Side-chain swaps in a nanobody designed against an IrrE N-terminal-like domain-containing protein

The starting design was a nanobody (VHH) modelled against the edge of a strand and a neighbouring helix in an IrrE N-terminal-like domain-containing protein from unclassified Kyanoviridae. All structures and outcomes described here were computed, and none was tested experimentally. Residues are numbered sequentially along each chain, not by an antibody scheme.

Target: MNYKQFLRESTEKQIKSFTEFVKDYLELDSLPKIVVINDPKFSIENKTFGCFDLMNDVIKIQISNRHPLDVFRTLAHELVHFQQKKSGKEMSGETGSDCENEANSVAGEILRHYTKTVSNHGYK

Starting design: DVQLQASGGGSVQAGGSLRLSCVASQNISSDSSGGWYRQVPGSQRERVALIFEMIEYEAGSVEGRFTISRDNAKNSIYLQMNNLKPEDSAVYYCRAKGSKKYWGQGTQVTVSS

CDR2 supplied most of the interface. The backbone of binder Met54, Glu56 and Glu58, and of framework Gly60, hydrogen-bonded to the target backbone at Ile34, Val36 and Asn38. Binder Leu50, Phe52 and Ile55 lay against the target helix bearing Glu12, Ile15 and Lys16. Salt bridges joined binder Arg47, Glu53, Glu56 and Glu63 to target Glu12, Lys16, Lys33 and Lys41, respectively. Each variant carried one binder swap and was compared with the parent sequence, the best design up to that point.

Tyr57Pro, in CDR2, was predicted to be deleterious. The tyrosine had rested on target Val36 and Asn38 and hydrogen-bonded to the latter, whereas the variant could not be placed reliably. Proline lacks the aromatic ring and may also have distorted the strand-pairing segment.

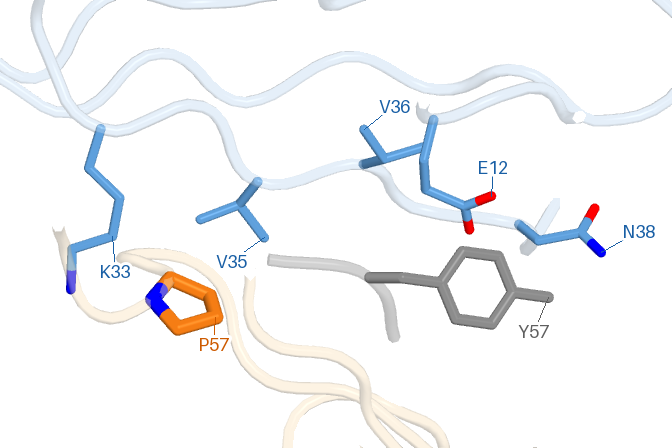
Tyr57Pro overlaid on the parent pose near target Glu12, Val36 and Asn38, with the old side chain gray, the new one orange and target residues blue, as in all close-ups. Throughout, dashed lines are the polar contacts of just the one model drawn; a bond that most other predictions lack is treated as absent in the text.

Tyr57Arg also ranked lower, and its position on the target was uncertain. A flexible, charged side chain was probably a poor substitute for a ring against the nonpolar target Val36.

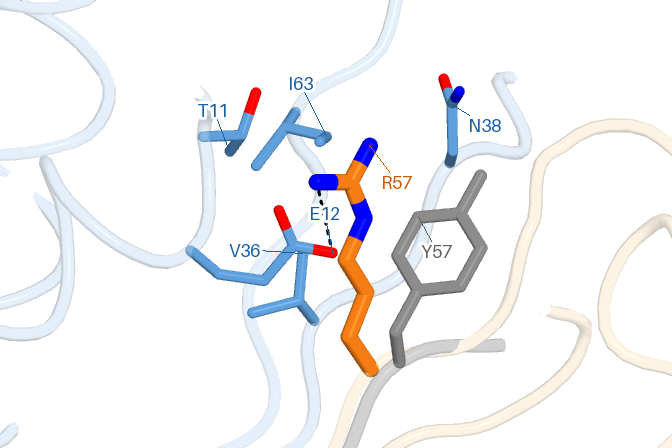
Tyr57Arg with target Glu12, Val36 and Asn38.

With Tyr57Asp the modelled interface deteriorated, again without a dependable pose. Aspartate is short and costly to strip of water, so it would be expected to cover target Val36 poorly. The starting design remained the parent sequence.

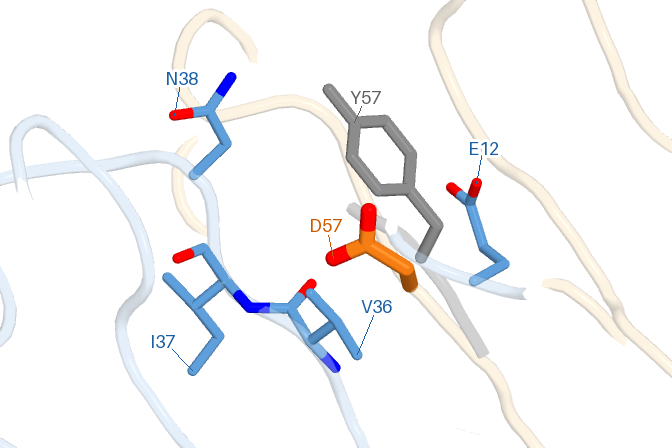
Tyr57Asp overlaid on the parent pose near target Glu12, Val36 and Asn38.

Met54Pro, in CDR2, outperformed the parent sequence in silico and was carried forward. Methionine had packed against target Ile34; proline touched target Leu31 instead and kept the backbone hydrogen bond to Ile34. Binder Ile55 now met Ile34, and binder Tyr57 met target Glu12. Binder Glu53 exchanged its packing and salt bridge with target Lys16 for a hydrogen bond from its backbone. The rigid ring may have settled the loop into a shape that seated its neighbours better.

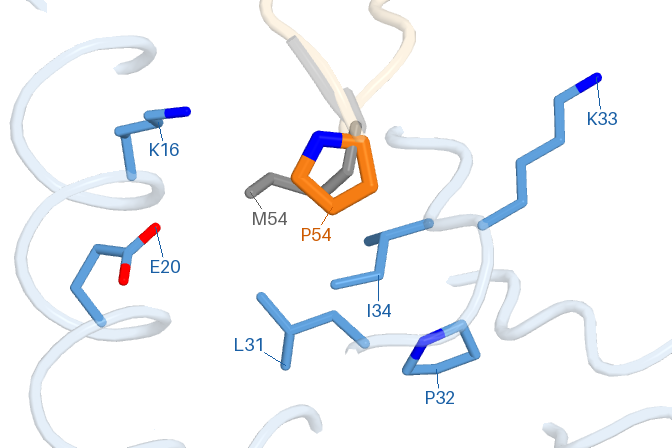
Met54Pro with target Leu31, Pro32, Lys33 and Ile34.

Tyr57Lys was much less likely to bind, by the model. In the new parent sequence, the tyrosine lay against target Glu12 and Val36 and hydrogen-bonded to the Glu12 backbone. Lysine yielded no trustworthy pose, suggesting that a positive charge near Glu12 could not compensate for the missing ring.

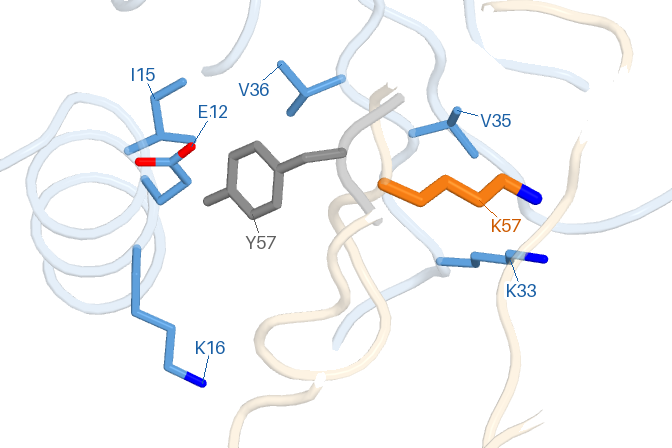
Tyr57Lys overlaid on the parent pose near target Glu12, Ile15 and Val36.

Tyr57Phe improved the modelled interface greatly and entered the parent sequence. Removing the hydroxyl ended the hydrogen bond to target Glu12, but the ring stayed against Glu12 and Val36 and also reached target Ile15. The space between helix and strand apparently suited a wholly nonpolar ring, perhaps because burying the hydroxyl had cost more than its hydrogen bond returned.

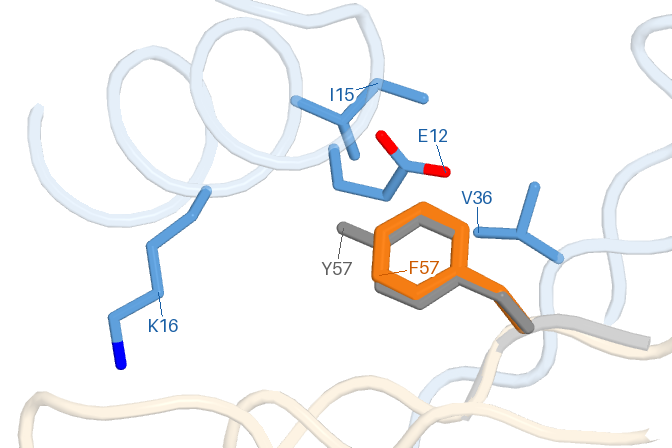
Tyr57Phe with target Glu12, Ile15, Lys16 and Val36.

Phe52Asn, in CDR2, underperformed in silico. Phenylalanine had spanned target Glu12, Lys13 and Lys16, while asparagine reached only Lys16. Binder Leu50 and Glu56 lost their packing on target Glu12 and Lys33, respectively, and binder Arg47 came up against the like-charged target Arg8. These helix residues, although charged, have hydrocarbon stems, which a small polar group probably covered less well.

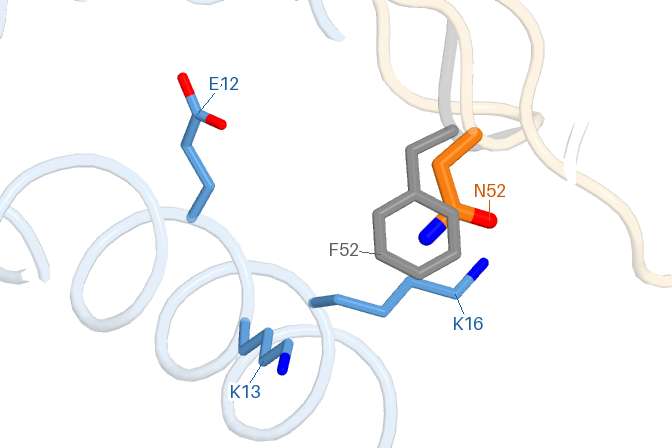
Phe52Asn with target Glu12, Lys13 and Lys16.

Phe57Gly ranked far lower. Glycine left no side chain to pack on target Glu12, Ile15 and Val36, and the model found no convincing placement. This supported the inference that the ring anchored the loop.

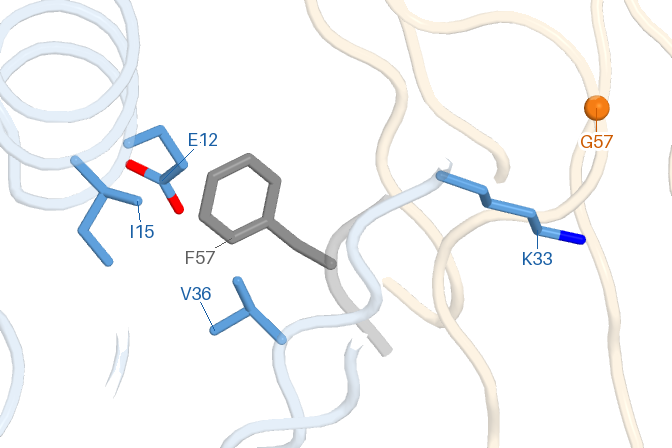
Phe57Gly overlaid on the parent pose near target Glu12, Ile15 and Val36.

Ile55Leu, in CDR2, was predicted to be neutral and was not adopted. Isoleucine had touched target Ile15, Lys16, Thr19 and Ile34. Leucine kept all but Thr19, while binder Phe57 lost contact with Ile15. A nonpolar side chain of equal size evidently filled the site adequately despite its different branching.

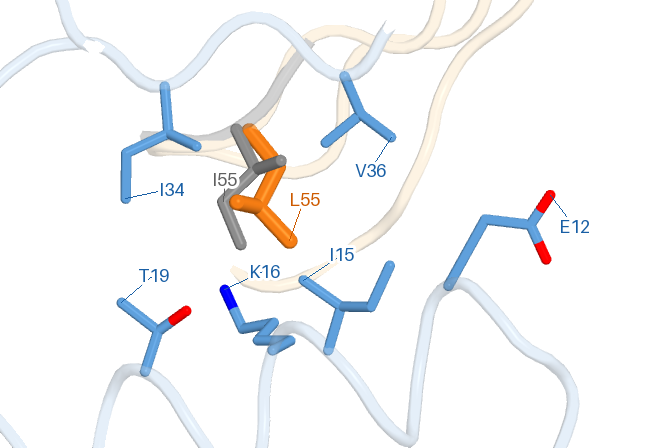
Ile55Leu with target Ile15, Lys16, Thr19 and Ile34.

Ile55Val was predicted to be strongly deleterious. Shorter by one carbon, valine retained target Ile15 and Ile34 but reached neither Lys16 nor Thr19, and binder Glu58 lost its backbone hydrogen bond to target Asn38. Because leucine had given up Thr19 without penalty, the smaller volume and the missing Lys16 contact were likelier causes.

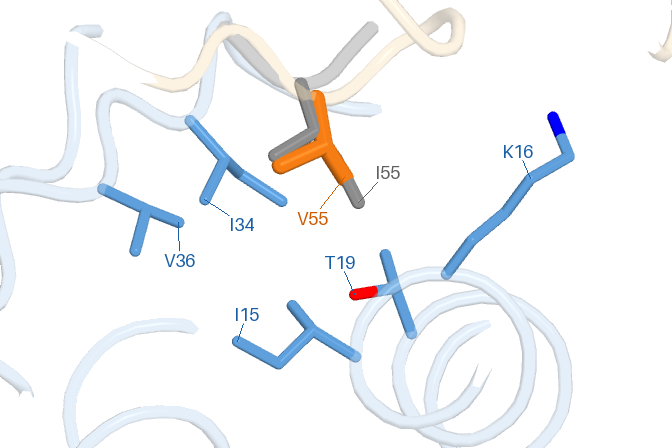
Ile55Val with target Ile15, Lys16, Thr19 and Ile34.

The modelled interface deteriorated sharply with Pro54Arg. Arginine preserved the backbone hydrogen bond to target Ile34 but lay against target Lys33 instead of Leu31. Binder Phe52, Glu53 and Ile55 lost contacts with target Lys13, Lys16 and Ile15, respectively. A looser loop and a positive charge beside a lysine may both have contributed.

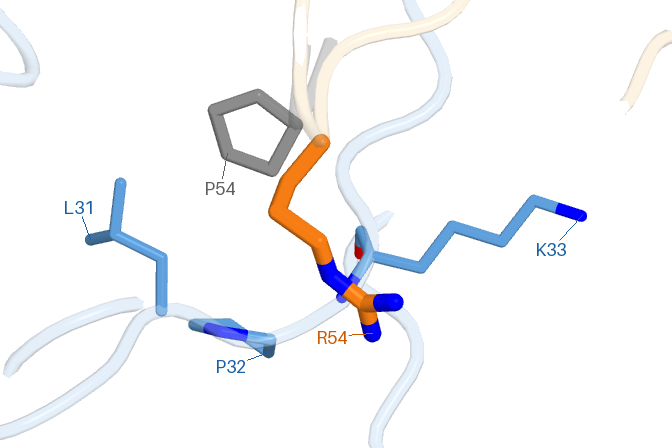
Pro54Arg with target Leu31, Pro32 and Lys33.

Glu53Arg, in CDR2, underperformed by a wide margin in silico. Both residues hydrogen-bonded to target Lys16 through their backbone, so the contacts did not explain the result. Longer-range repulsion from this lysine-rich surface was one possibility.

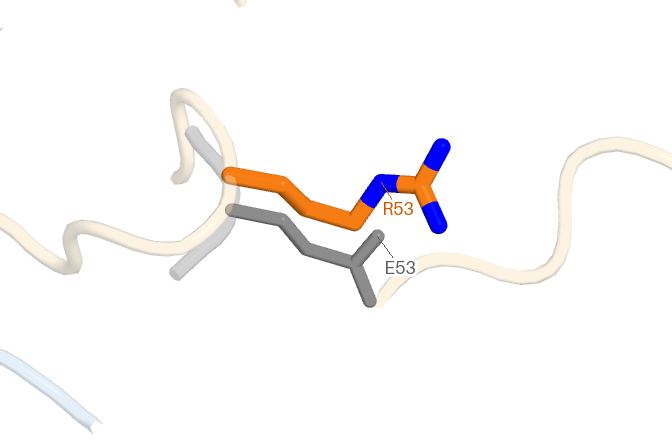
Glu53Arg, with no target residue near enough to be drawn.

Glu56Val, in CDR2, was predicted to be beneficial and was retained. The salt bridge to target Lys33 disappeared, but valine still packed on that residue, added target Val35 and kept the backbone hydrogen bonds to Ile34 and Val36. Valine favours strand geometry, and this preference, with the added nonpolar contact, plausibly outweighed the ion pair.

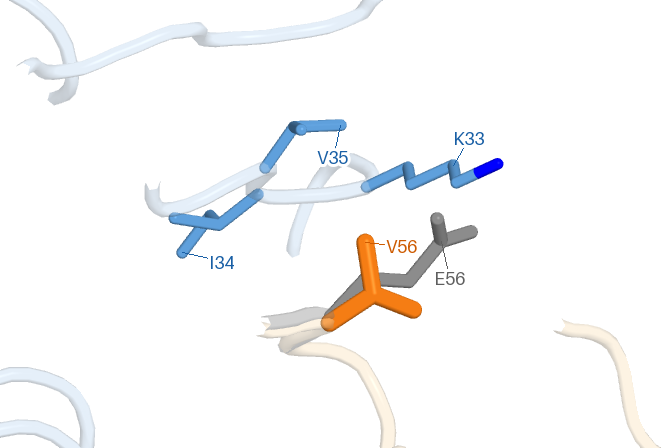
Glu56Val with target Lys33, Ile34 and Val35.

Phe52Ile ranked about level with the parent sequence, which was kept. Isoleucine gave up target Lys13 but still covered Glu12 and Lys16. Taken with the asparagine variant, this suggested that the position needed nonpolar bulk but not necessarily a ring.

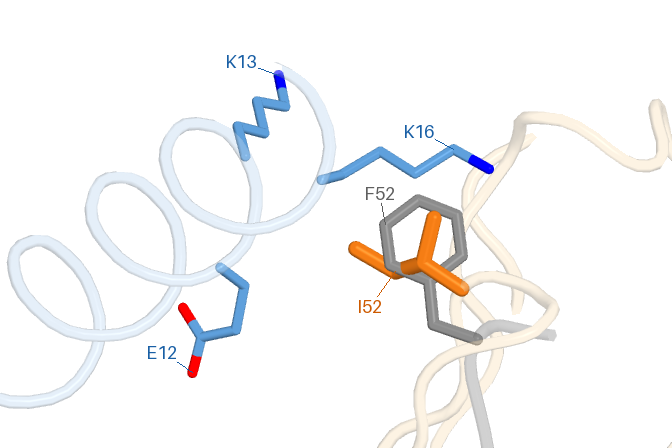
Phe52Ile with target Glu12, Lys13 and Lys16.

Glu58Ile, in CDR2, left the modelled interface about as good as before and was not carried forward. Isoleucine kept the backbone hydrogen bond to target Val36 but lost the packing on Val35, and neither it nor binder Gly60 bonded to target Asn38. Binder Glu63 gained packing on target Ile37 and a salt bridge to target Lys60, which may have offset these losses.

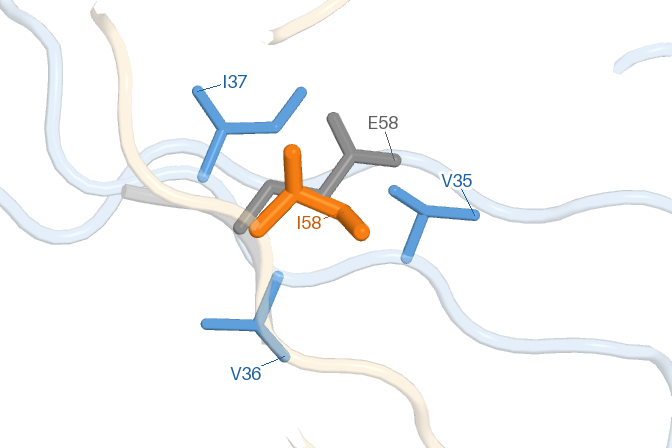
Glu58Ile with target Val35, Val36 and Ile37.

Ser99Arg, in CDR3, was about as likely to bind as the parent sequence, by the model, and was set aside. Neither residue touched the target consistently, and the loss of binder Leu50 packing on target Glu12 had no evident cost.

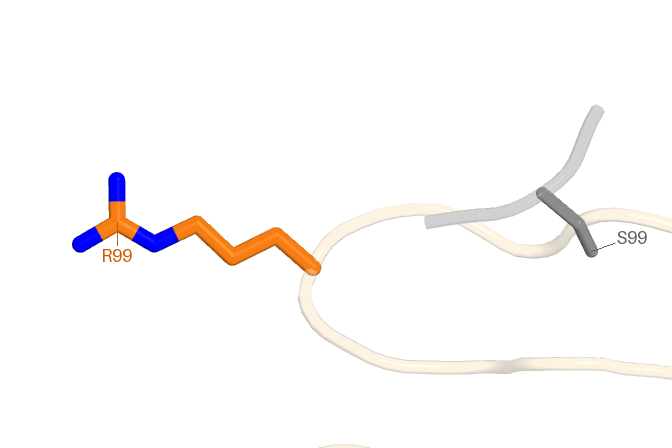
Ser99Arg, with the parent binder overlaid on the variant pose and no target residue near enough to be drawn.

Ile28Leu, in CDR1, made no appreciable difference in silico, and the parent sequence stood. Neither side chain made a lasting contact with the target, so this conservative swap had little opportunity to affect the interface.

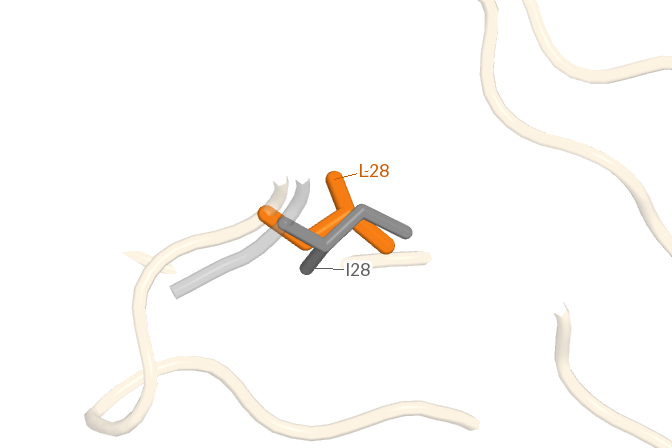
Ile28Leu, with no target residue near enough to be drawn.

The best design overall was Met54Pro/Glu56Val/Tyr57Phe. It ranked far higher than the starting design, although its predicted interface was only moderately confident.

Final design: DVQLQASGGGSVQAGGSLRLSCVASQNISSDSSGGWYRQVPGSQRERVALIFEPIVFEAGSVEGRFTISRDNAKNSIYLQMNNLKPEDSAVYYCRAKGSKKYWGQGTQVTVSS

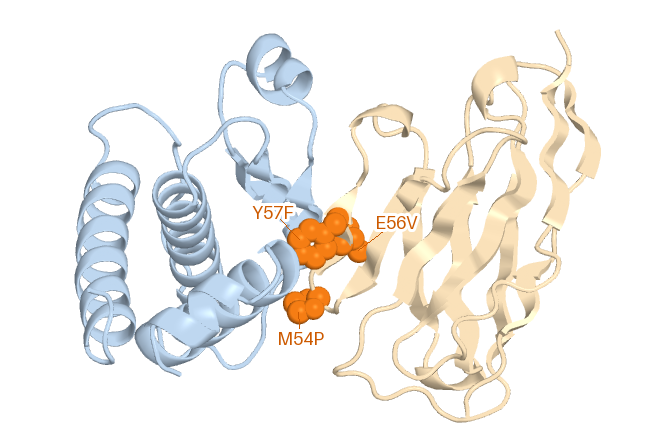
The whole final complex, with the target pale blue, the binder pale orange and the side chains that differ from the start as orange spheres.

For this target, the predictions favoured a CDR2 whose backbone paired with target Ile34, Val36 and Asn38 while nonpolar side chains filled the space between that strand and the helix. Binder position 57 did best with phenylalanine, which in the final model lay on target Glu12 and Val36, and position 55 needed the bulk of isoleucine or leucine against target Ile15, Lys16 and Ile34. Proline was preferred at position 54 beside target Leu31, valine at 56 over target Lys33 and Val35, and phenylalanine or isoleucine at 52 along the helix. Framework salt bridges to target Glu12 and Lys41 persisted but were not tested by any swap.

The predictions disfavoured charged residues, proline or glycine at binder position 57, shortening position 55 to valine, the small polar asparagine at 52, and arginine at 53 or 54 near the target's lysines. Although this surface carried many charges, the model generally rewarded close nonpolar packing, even at the price of a hydrogen bond or salt bridge.